User: A threonine on a loop stands out among the arginines and lysines of this site on bacterial small ribosomal subunit protein bS20. How does the binder meet that surface?

Target: MANIKSAIKRARQNTKRNALKSSQRATTRTAVKAVLNAVEENNKDSAKEALAKAEKTLDSMAGKKVITKNKASRTKSRLSKKVKALT

Starting binder: SSEAAAAALRKLISSLRETVKDLRNDIASARREGRRRGGPGAIRETRRQIRIAQGDFREDVADAIEDYLAQ

Folding the sequences together gives this model.
């Protein structure tokens, strides 16, 4: 009886934690897409502003271990290359 | 059109190949760091890093599929 209540409590805590991580990953995807959209529109000023915000978000999420440091690093590199290709 | 559909499929396949390569590299990196660091808890930290890399992989796959379906 007591073990069942403890298991239910642990499952609810895990669900809340997973929902936060899912929201944080969605926020990260939105920031990345904002850069890609600005690049698609060929708007260098907007792309640079979006890139700065995306880099802060990626670094924050890597620090919180929502994404790997490697994913943050390669995403920043790929986005930076796309923004720099705009003249 | 048939050309647009083929291009979308090729893009999806290319994206999935890249996400598999990224996962392999991230797992190898986690294992290399665990071996170099050693000591108490290194195995647990390596497992944690692999779980995060697997999460990154699932998100990248979902994004690639989502982009494909939007075309």
């Amino acid at each position: 009886m007591a073990n069942i209540k403890s298991a239910i409590k642990r499952a609810r805590q895990n669900t809340k934690r997973n929902a936060l991580k899912s929201s944080q990953r969605a926020t990260t995807r939105t920031a990345v897409k904002a850069v890609l959209n600005a690049v698609e529109e060929n708007n260098k000023d907007s792309a640079k502003e979006a890139l700065a915000k995306a880099e802060k978000t990626l670094d924050s999420m890597a620090g919180k271990k929502v994404i790997t440091k490697n994913k943050a690093s390669r995403t920043k590199s790929r986005l930076s290359k796309k923004v720099k290709a705009l003249t | 059109s048939s050309e647009a559909a083929a291009a979308a499929l090729r893009k999806l396949i290319s994206s999935l190949r890249e996400t598999v390569k990224d996962l392999r590299n991230d797992i190898a990196s986690a294992r290399r760091e665990g071996r170099r660091r050693g000591g108490p808890g290194a195995i647990r930290e390596t497992r944690r890093q692999i779980r995060i890399a697997q999460g990154d992989f699932r998100e990248d796959v979902a994004d690639a599929i989502e982009d494909y379906l939007a075309q």

Model: Mostly with acidic side chains. The binder's first helix faces target Asn70, Arg74 and Arg78. Its second covers the target loop from Lys65 to that threonine, Thr68, and reaches Lys71, Arg25, Arg29 and Lys33. All structures and outcomes here are computed, with nothing measured. Each step is compared with the baseline, the best design so far.

User: What do D26M, E59W and D67Y do together?

Model: Binder Asp26 hydrogen-bonds to target Asn70 and forms a salt bridge with Arg74, while binder Glu59 pairs with target Arg25 and Arg29, and binder Asp67 with Lys33. The changes are predicted to destabilize the complex severely. No reliable bound arrangement emerges. Removing three acids from a basic site is the likely cause, though their shares cannot be separated.

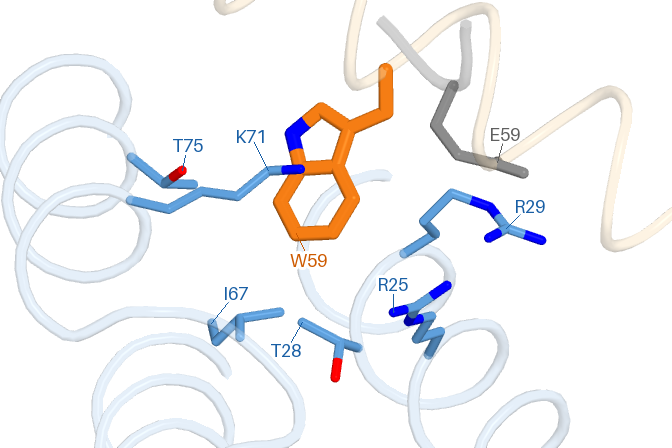
E59W, with the old side chain gray, the new one orange, and target residues including Arg25 and Arg29 blue. Dashes in these pictures mark polar contacts in a single prediction; some don't hold up in repeat predictions, and the text doesn't count them.

User: What about D22E with S29L?

Model: Binder Asp22 bridges target Arg74 and Arg78, and binder Ser29 grazes Asn70. Predicted affinity is much lower, and the binder's placement is uncertain. Charge is preserved, so the longer acid or the bulky leucine may fit poorly.

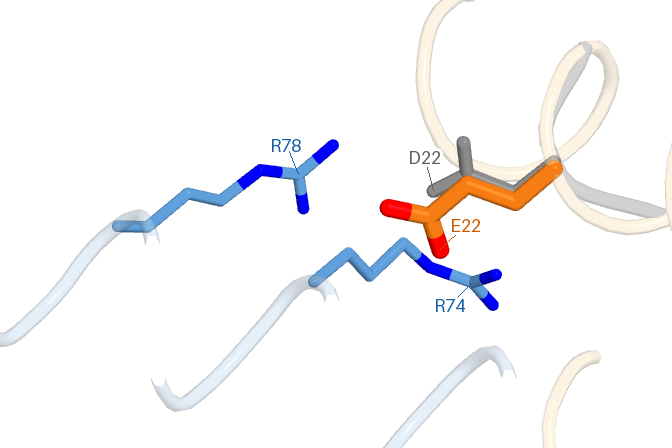
D22E overlaid on the earlier pose, beside target Arg74 and Arg78.

User: And R48L with E59N?

Model: Binder Arg48 lies against the similarly charged target Lys65, while binder Glu59 pairs with Arg25 and Arg29. The modelled interface deteriorates sharply. Leu48 still touches target Lys65, and Asn59 makes a backbone hydrogen bond with target Arg25, but both salt bridges vanish. That loss may outweigh any relief from repulsion.

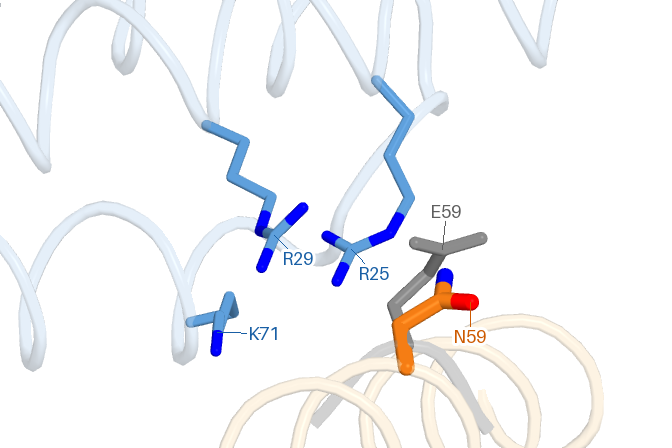
E59N with target Arg25, Arg29 and Lys71.

User: What does E59I do alone?

Model: It replaces the acid that rests on target Arg25 and also pairs with Arg29. This is predicted to weaken binding greatly, leaving no dependable docking. Isoleucine cannot offset the arginines' charge, which suggests that an acid matters here.

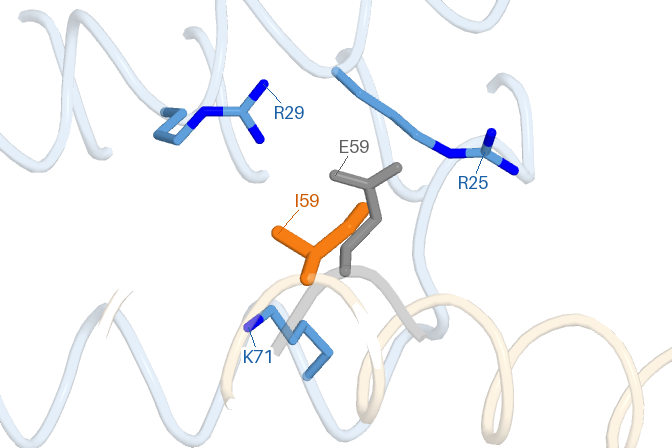
E59I near target Arg25, Arg29 and Lys71.

User: How does A53S fare?

Model: Binder Ala53 only brushes target Thr68. The change is expected to hurt. Serine makes the same marginal contact, so the contacts do not explain the result.

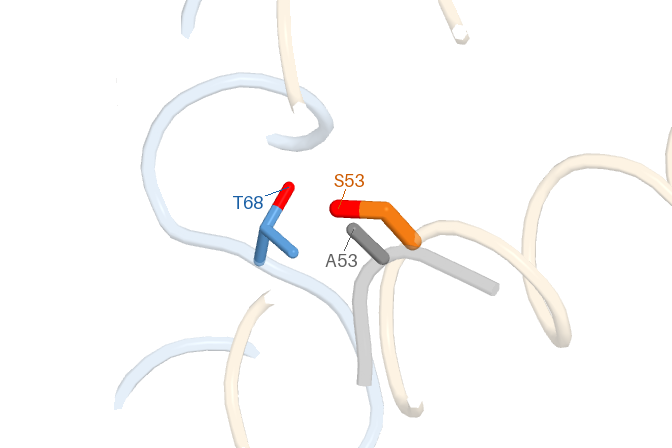
A53S beside target Thr68.

User: What happens with D22Q?

Model: Binder Asp22 sits against target Arg74 and pairs with both it and Arg78. Predicted affinity is far lower. Gln22 still touches Arg74 and hydrogen-bonds to it, but forms neither salt bridge. The bridges from binder Glu18 to target Arg78 and binder Asp67 to target Lys33 also disappear. A neutral amide seems a poor substitute for a charge shared by two arginines.

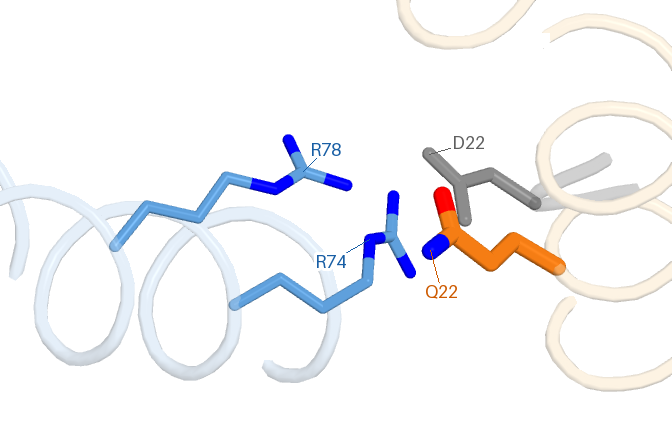
D22Q with target Arg74 and Arg78.

User: What about combining E18A, D26L and D56E?

Model: Binder Glu18 pairs with target Arg78, and binder Asp26 engages Asn70 and Arg74. Binder Asp56 nestles against target Ile67 and Lys71, hydrogen-bonding to both the backbone and side chain of Thr68. This step is predicted to destabilize the complex greatly. No trustworthy structure results; the two lost charges, the longer acid, or both could be responsible.

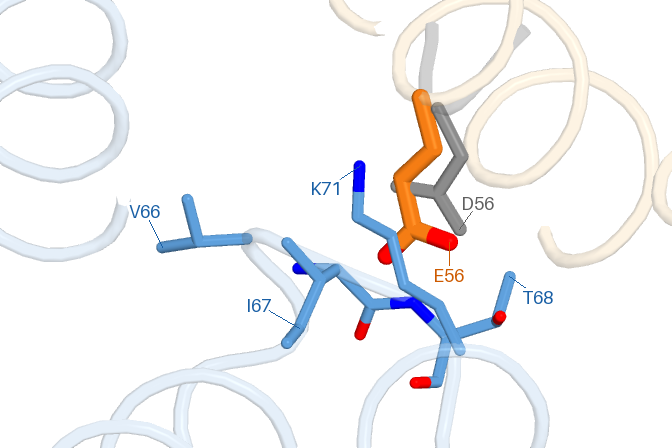
D56E overlaid on the earlier pose, with target Val66, Ile67, Thr68 and Lys71.

User: And D56H by itself?

Model: Binder Asp56 holds target Thr68 through its small carboxylate. With histidine, the modelled interface deteriorates badly and the binder has no well-defined position. The larger, mostly neutral ring probably cannot reproduce that hydrogen-bond geometry.

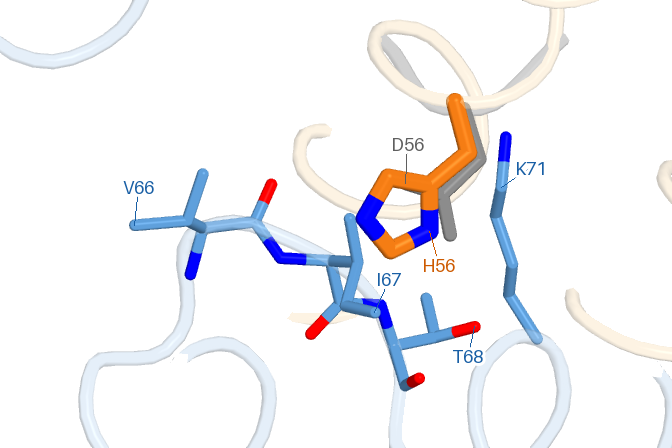
D56H overlaid on the earlier pose, near target Ile67, Thr68 and Lys71.

User: What does D63E do?

Model: Binder Asp63 rests on target Arg29 and forms a salt bridge with it. The change is predicted to strengthen binding, and it joins the baseline. Yet Glu63 hardly contacts Arg29, and binder Asp67 loses its bridge to target Lys33, so the contacts do not account for the gain. Glutamate generally suits helices better than aspartate, which might contribute.

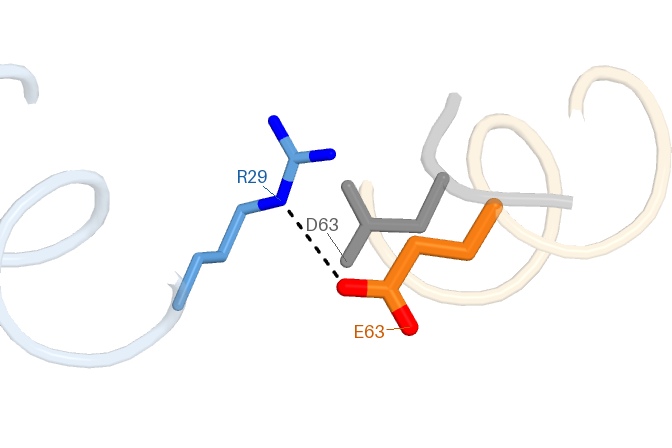
D63E beside target Arg29.

User: How about D56N with E63N?

Model: Binder Asp56 hydrogen-bonds to target Thr68, and binder Glu63 skims Arg29. Predicted affinity is lower, so the baseline stays. Asn56 bonds to the backbones of target Val66 and Thr68 but loses the Thr68 side chain, while Asn63 bonds to target Arg29. Among other shifts, binder Asp26 switches its hydrogen bond from target Asn70 to Thr68, and binder Glu45 loses its bridge to Lys65. The new hydrogen bonds may not repay the loss of two negative charges.

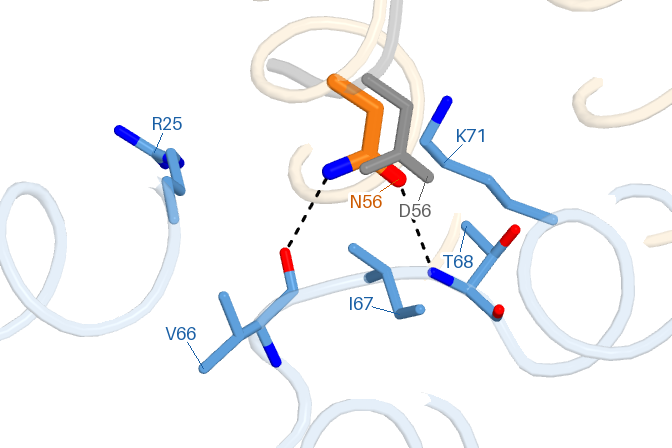
D56N with target Val66, Ile67, Thr68 and Lys71.

User: What comes of S29T with E59D?

Model: Binder Ser29 lightly touches target Asn70, and in this baseline binder Glu59 pairs only with Arg25. The changes are predicted to stabilize the complex, and both are carried forward. Binder Thr29 hydrogen-bonds to Asn70, Asp59 bridges target Arg25 and Arg29, and binder Glu63 settles against that second arginine. Either change could supply the gain, and position 59 stays acidic.

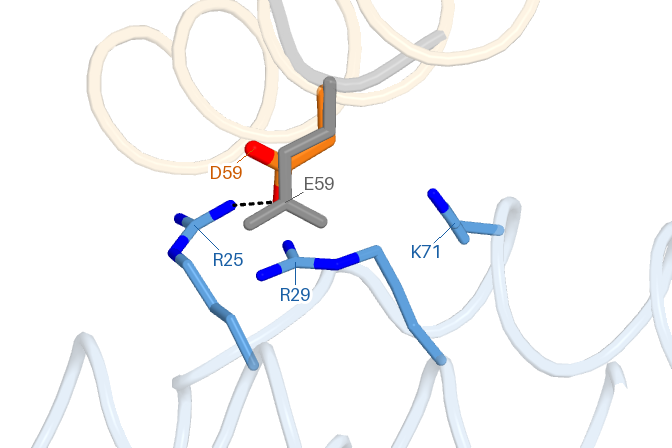
E59D with target Arg25, Arg29 and Lys71.

User: What does D56E do on its own?

Model: Binder Asp56 fits against target Ile67, Thr68 and Lys71, bonding to Thr68's backbone and side chain. Lengthening it is expected to hurt greatly. Glu56 keeps the packing and backbone bond but loses the side-chain bond. Binder Asp60 also loses a bridge to target Arg74, although binder Glu18 and Asp22 gain bridges to Arg78. With charge unchanged, precise reach appears to matter.

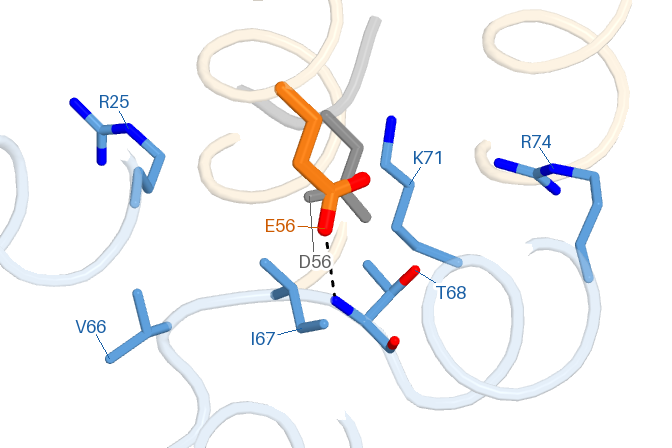
D56E among target Ile67, Thr68, Lys71 and Arg74.

User: And D26T, Q49Y and G55N together?

Model: Binder Asp26 engages target Asn70 and Arg74. Binder Gln49 grazes target Lys65 and Thr68, and binder Gly55 grazes Arg25. This step is predicted to weaken binding severely, with no convincing bound structure. Losing the Asp26 salt bridge is a plausible cause, but either enlarged side chain could also interfere.

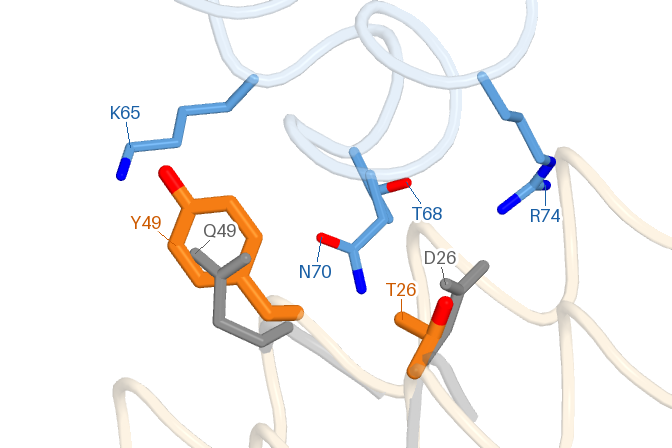
D26T and Q49Y overlaid on the earlier pose, with target Lys65, Thr68, Asn70 and Arg74.

User: What about Q49E?

Model: Binder Gln49 makes only glancing contact with target Lys65 and Thr68. Predicted affinity is much lower, and the docking becomes uncertain. The contacts offer no explanation, but an extra acid is evidently not always favored on this basic surface.

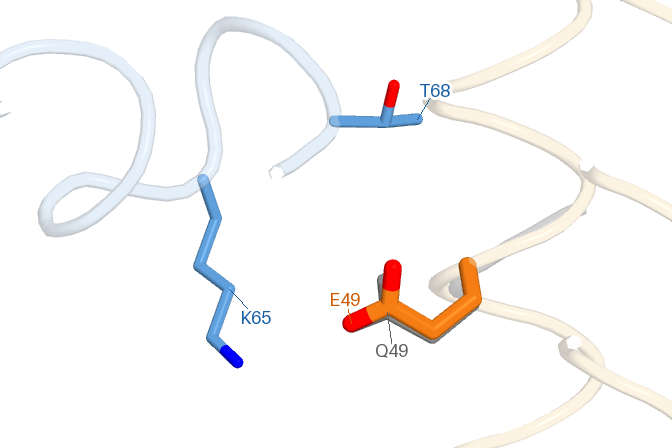
Q49E overlaid on the earlier pose, near target Lys65 and Thr68.

User: How does D56S fare?

Model: Binder Asp56 bonds to target Thr68 while touching Ile67 and Lys71. The modelled interface deteriorates steeply. Ser56 retains only the Lys71 contact, the binder shifts, and binder Asp60 loses its bridge to target Arg74. Serine, short and uncharged, probably cannot hold the loop.

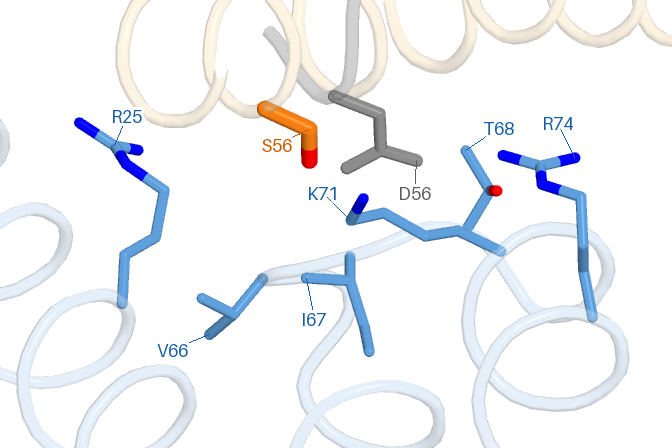
D56S with target Ile67, Thr68, Lys71 and Arg74.

User: What do L23F, I52T and G55Q do?

Model: Binder Leu23 has no consistent target contact, binder Ile52 lies on target Lys65, Ile67 and Thr68, and binder Gly55 just reaches Arg25. The modelled interface improves, and all three enter the baseline. Phe23 still lacks a steady partner on the target, Thr52 keeps Ile67 and Thr68, and Gln55 rests against Arg25. Binder Glu18 and Asp22 gain bridges to target Arg78, while binder Asp59 loses its bridge to Arg29. The added packing may help, but no change is isolated.

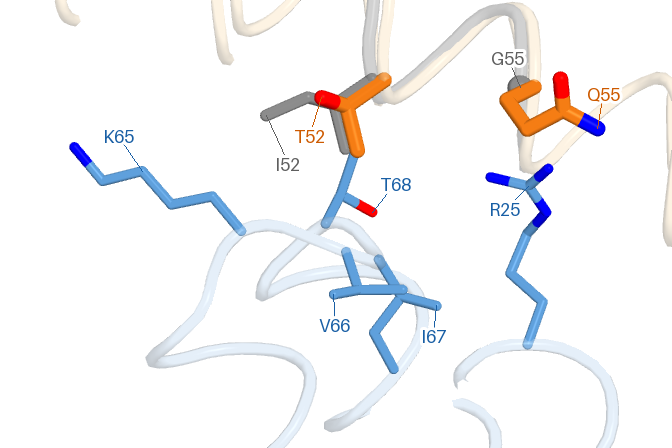
I52T and G55Q with target Arg25, Lys65, Ile67 and Thr68.

User: And D56W?

Model: Binder Asp56 remains bonded to target Thr68 and tucked against Ile67 and Lys71. Tryptophan is predicted to destabilize the complex severely, and no reliable placement is found. Its large ring probably crowds the loop while removing the carboxylate's hydrogen bonds.

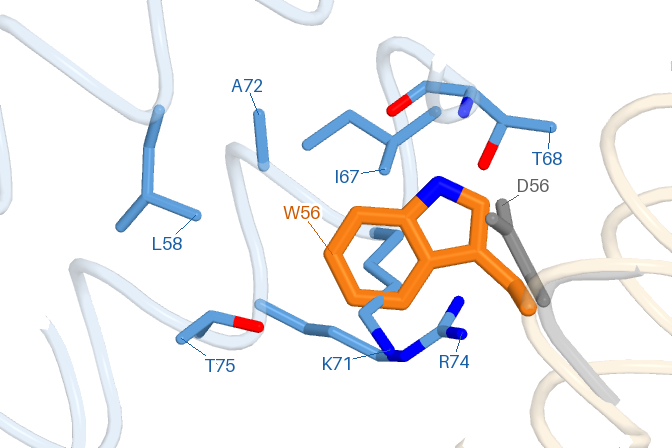
D56W overlaid on the earlier pose, with target Ile67, Thr68, Lys71 and nearby residues.

User: Which design comes out best, and what does this target want?

Model: The best carries L23F, S29T, I52T, G55Q, E59D and D63E. Its predicted affinity is far higher than the starting binder's, and its interface is modelled with confidence.

Final binder: SSEAAAAALRKLISSLRETVKDFRNDIATARREGRRRGGPGAIRETRRQIRTAQQDFRDDVAEAIEDYLAQ

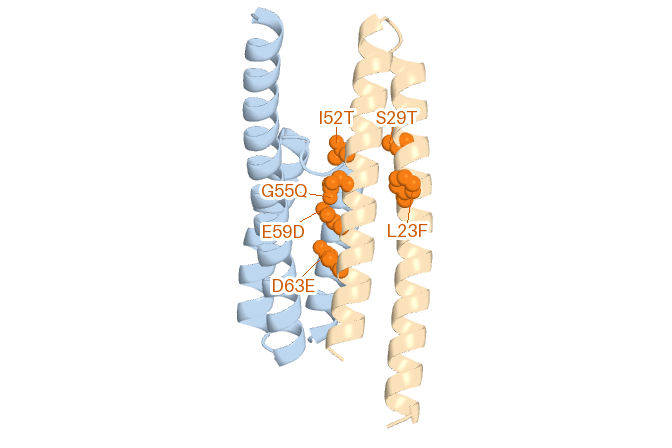
The final complex, with the target pale blue, the binder pale orange, and side chains that differ from the start as orange spheres.

The predictions favor precisely placed acids. The clearest case is binder Asp56, which bonds to the backbone and side chain of target Thr68. Glutamate, histidine, serine and tryptophan are each expected to hurt greatly there, and asparagine is disfavored in a paired change. The predictions also favor binder Asp22 between target Arg74 and Arg78, and an acid at binder position 59 facing Arg25.

Around these, the final model pairs binder Glu18 with target Arg78, Asp26 with Asn70 and Arg74, Glu45 with Lys65, Asp60 with Lys71 and Arg74, and Glu66 with Lys33. Neutral polar residues complete the surface: binder Thr29 at target Asn70, Thr52 on the loop, and Gln55 on Arg25. Those three, like binder Phe23, are supported only in combination, whereas binder Glu63 is favored over aspartate on its own.

The predictions argue against neutralizing the acids at binder positions 22 and 59, resizing Asp56, or treating marginal contacts such as binder Gln49 and Ala53 as free to change. They favor negative charge where its position and reach match a partner on the target.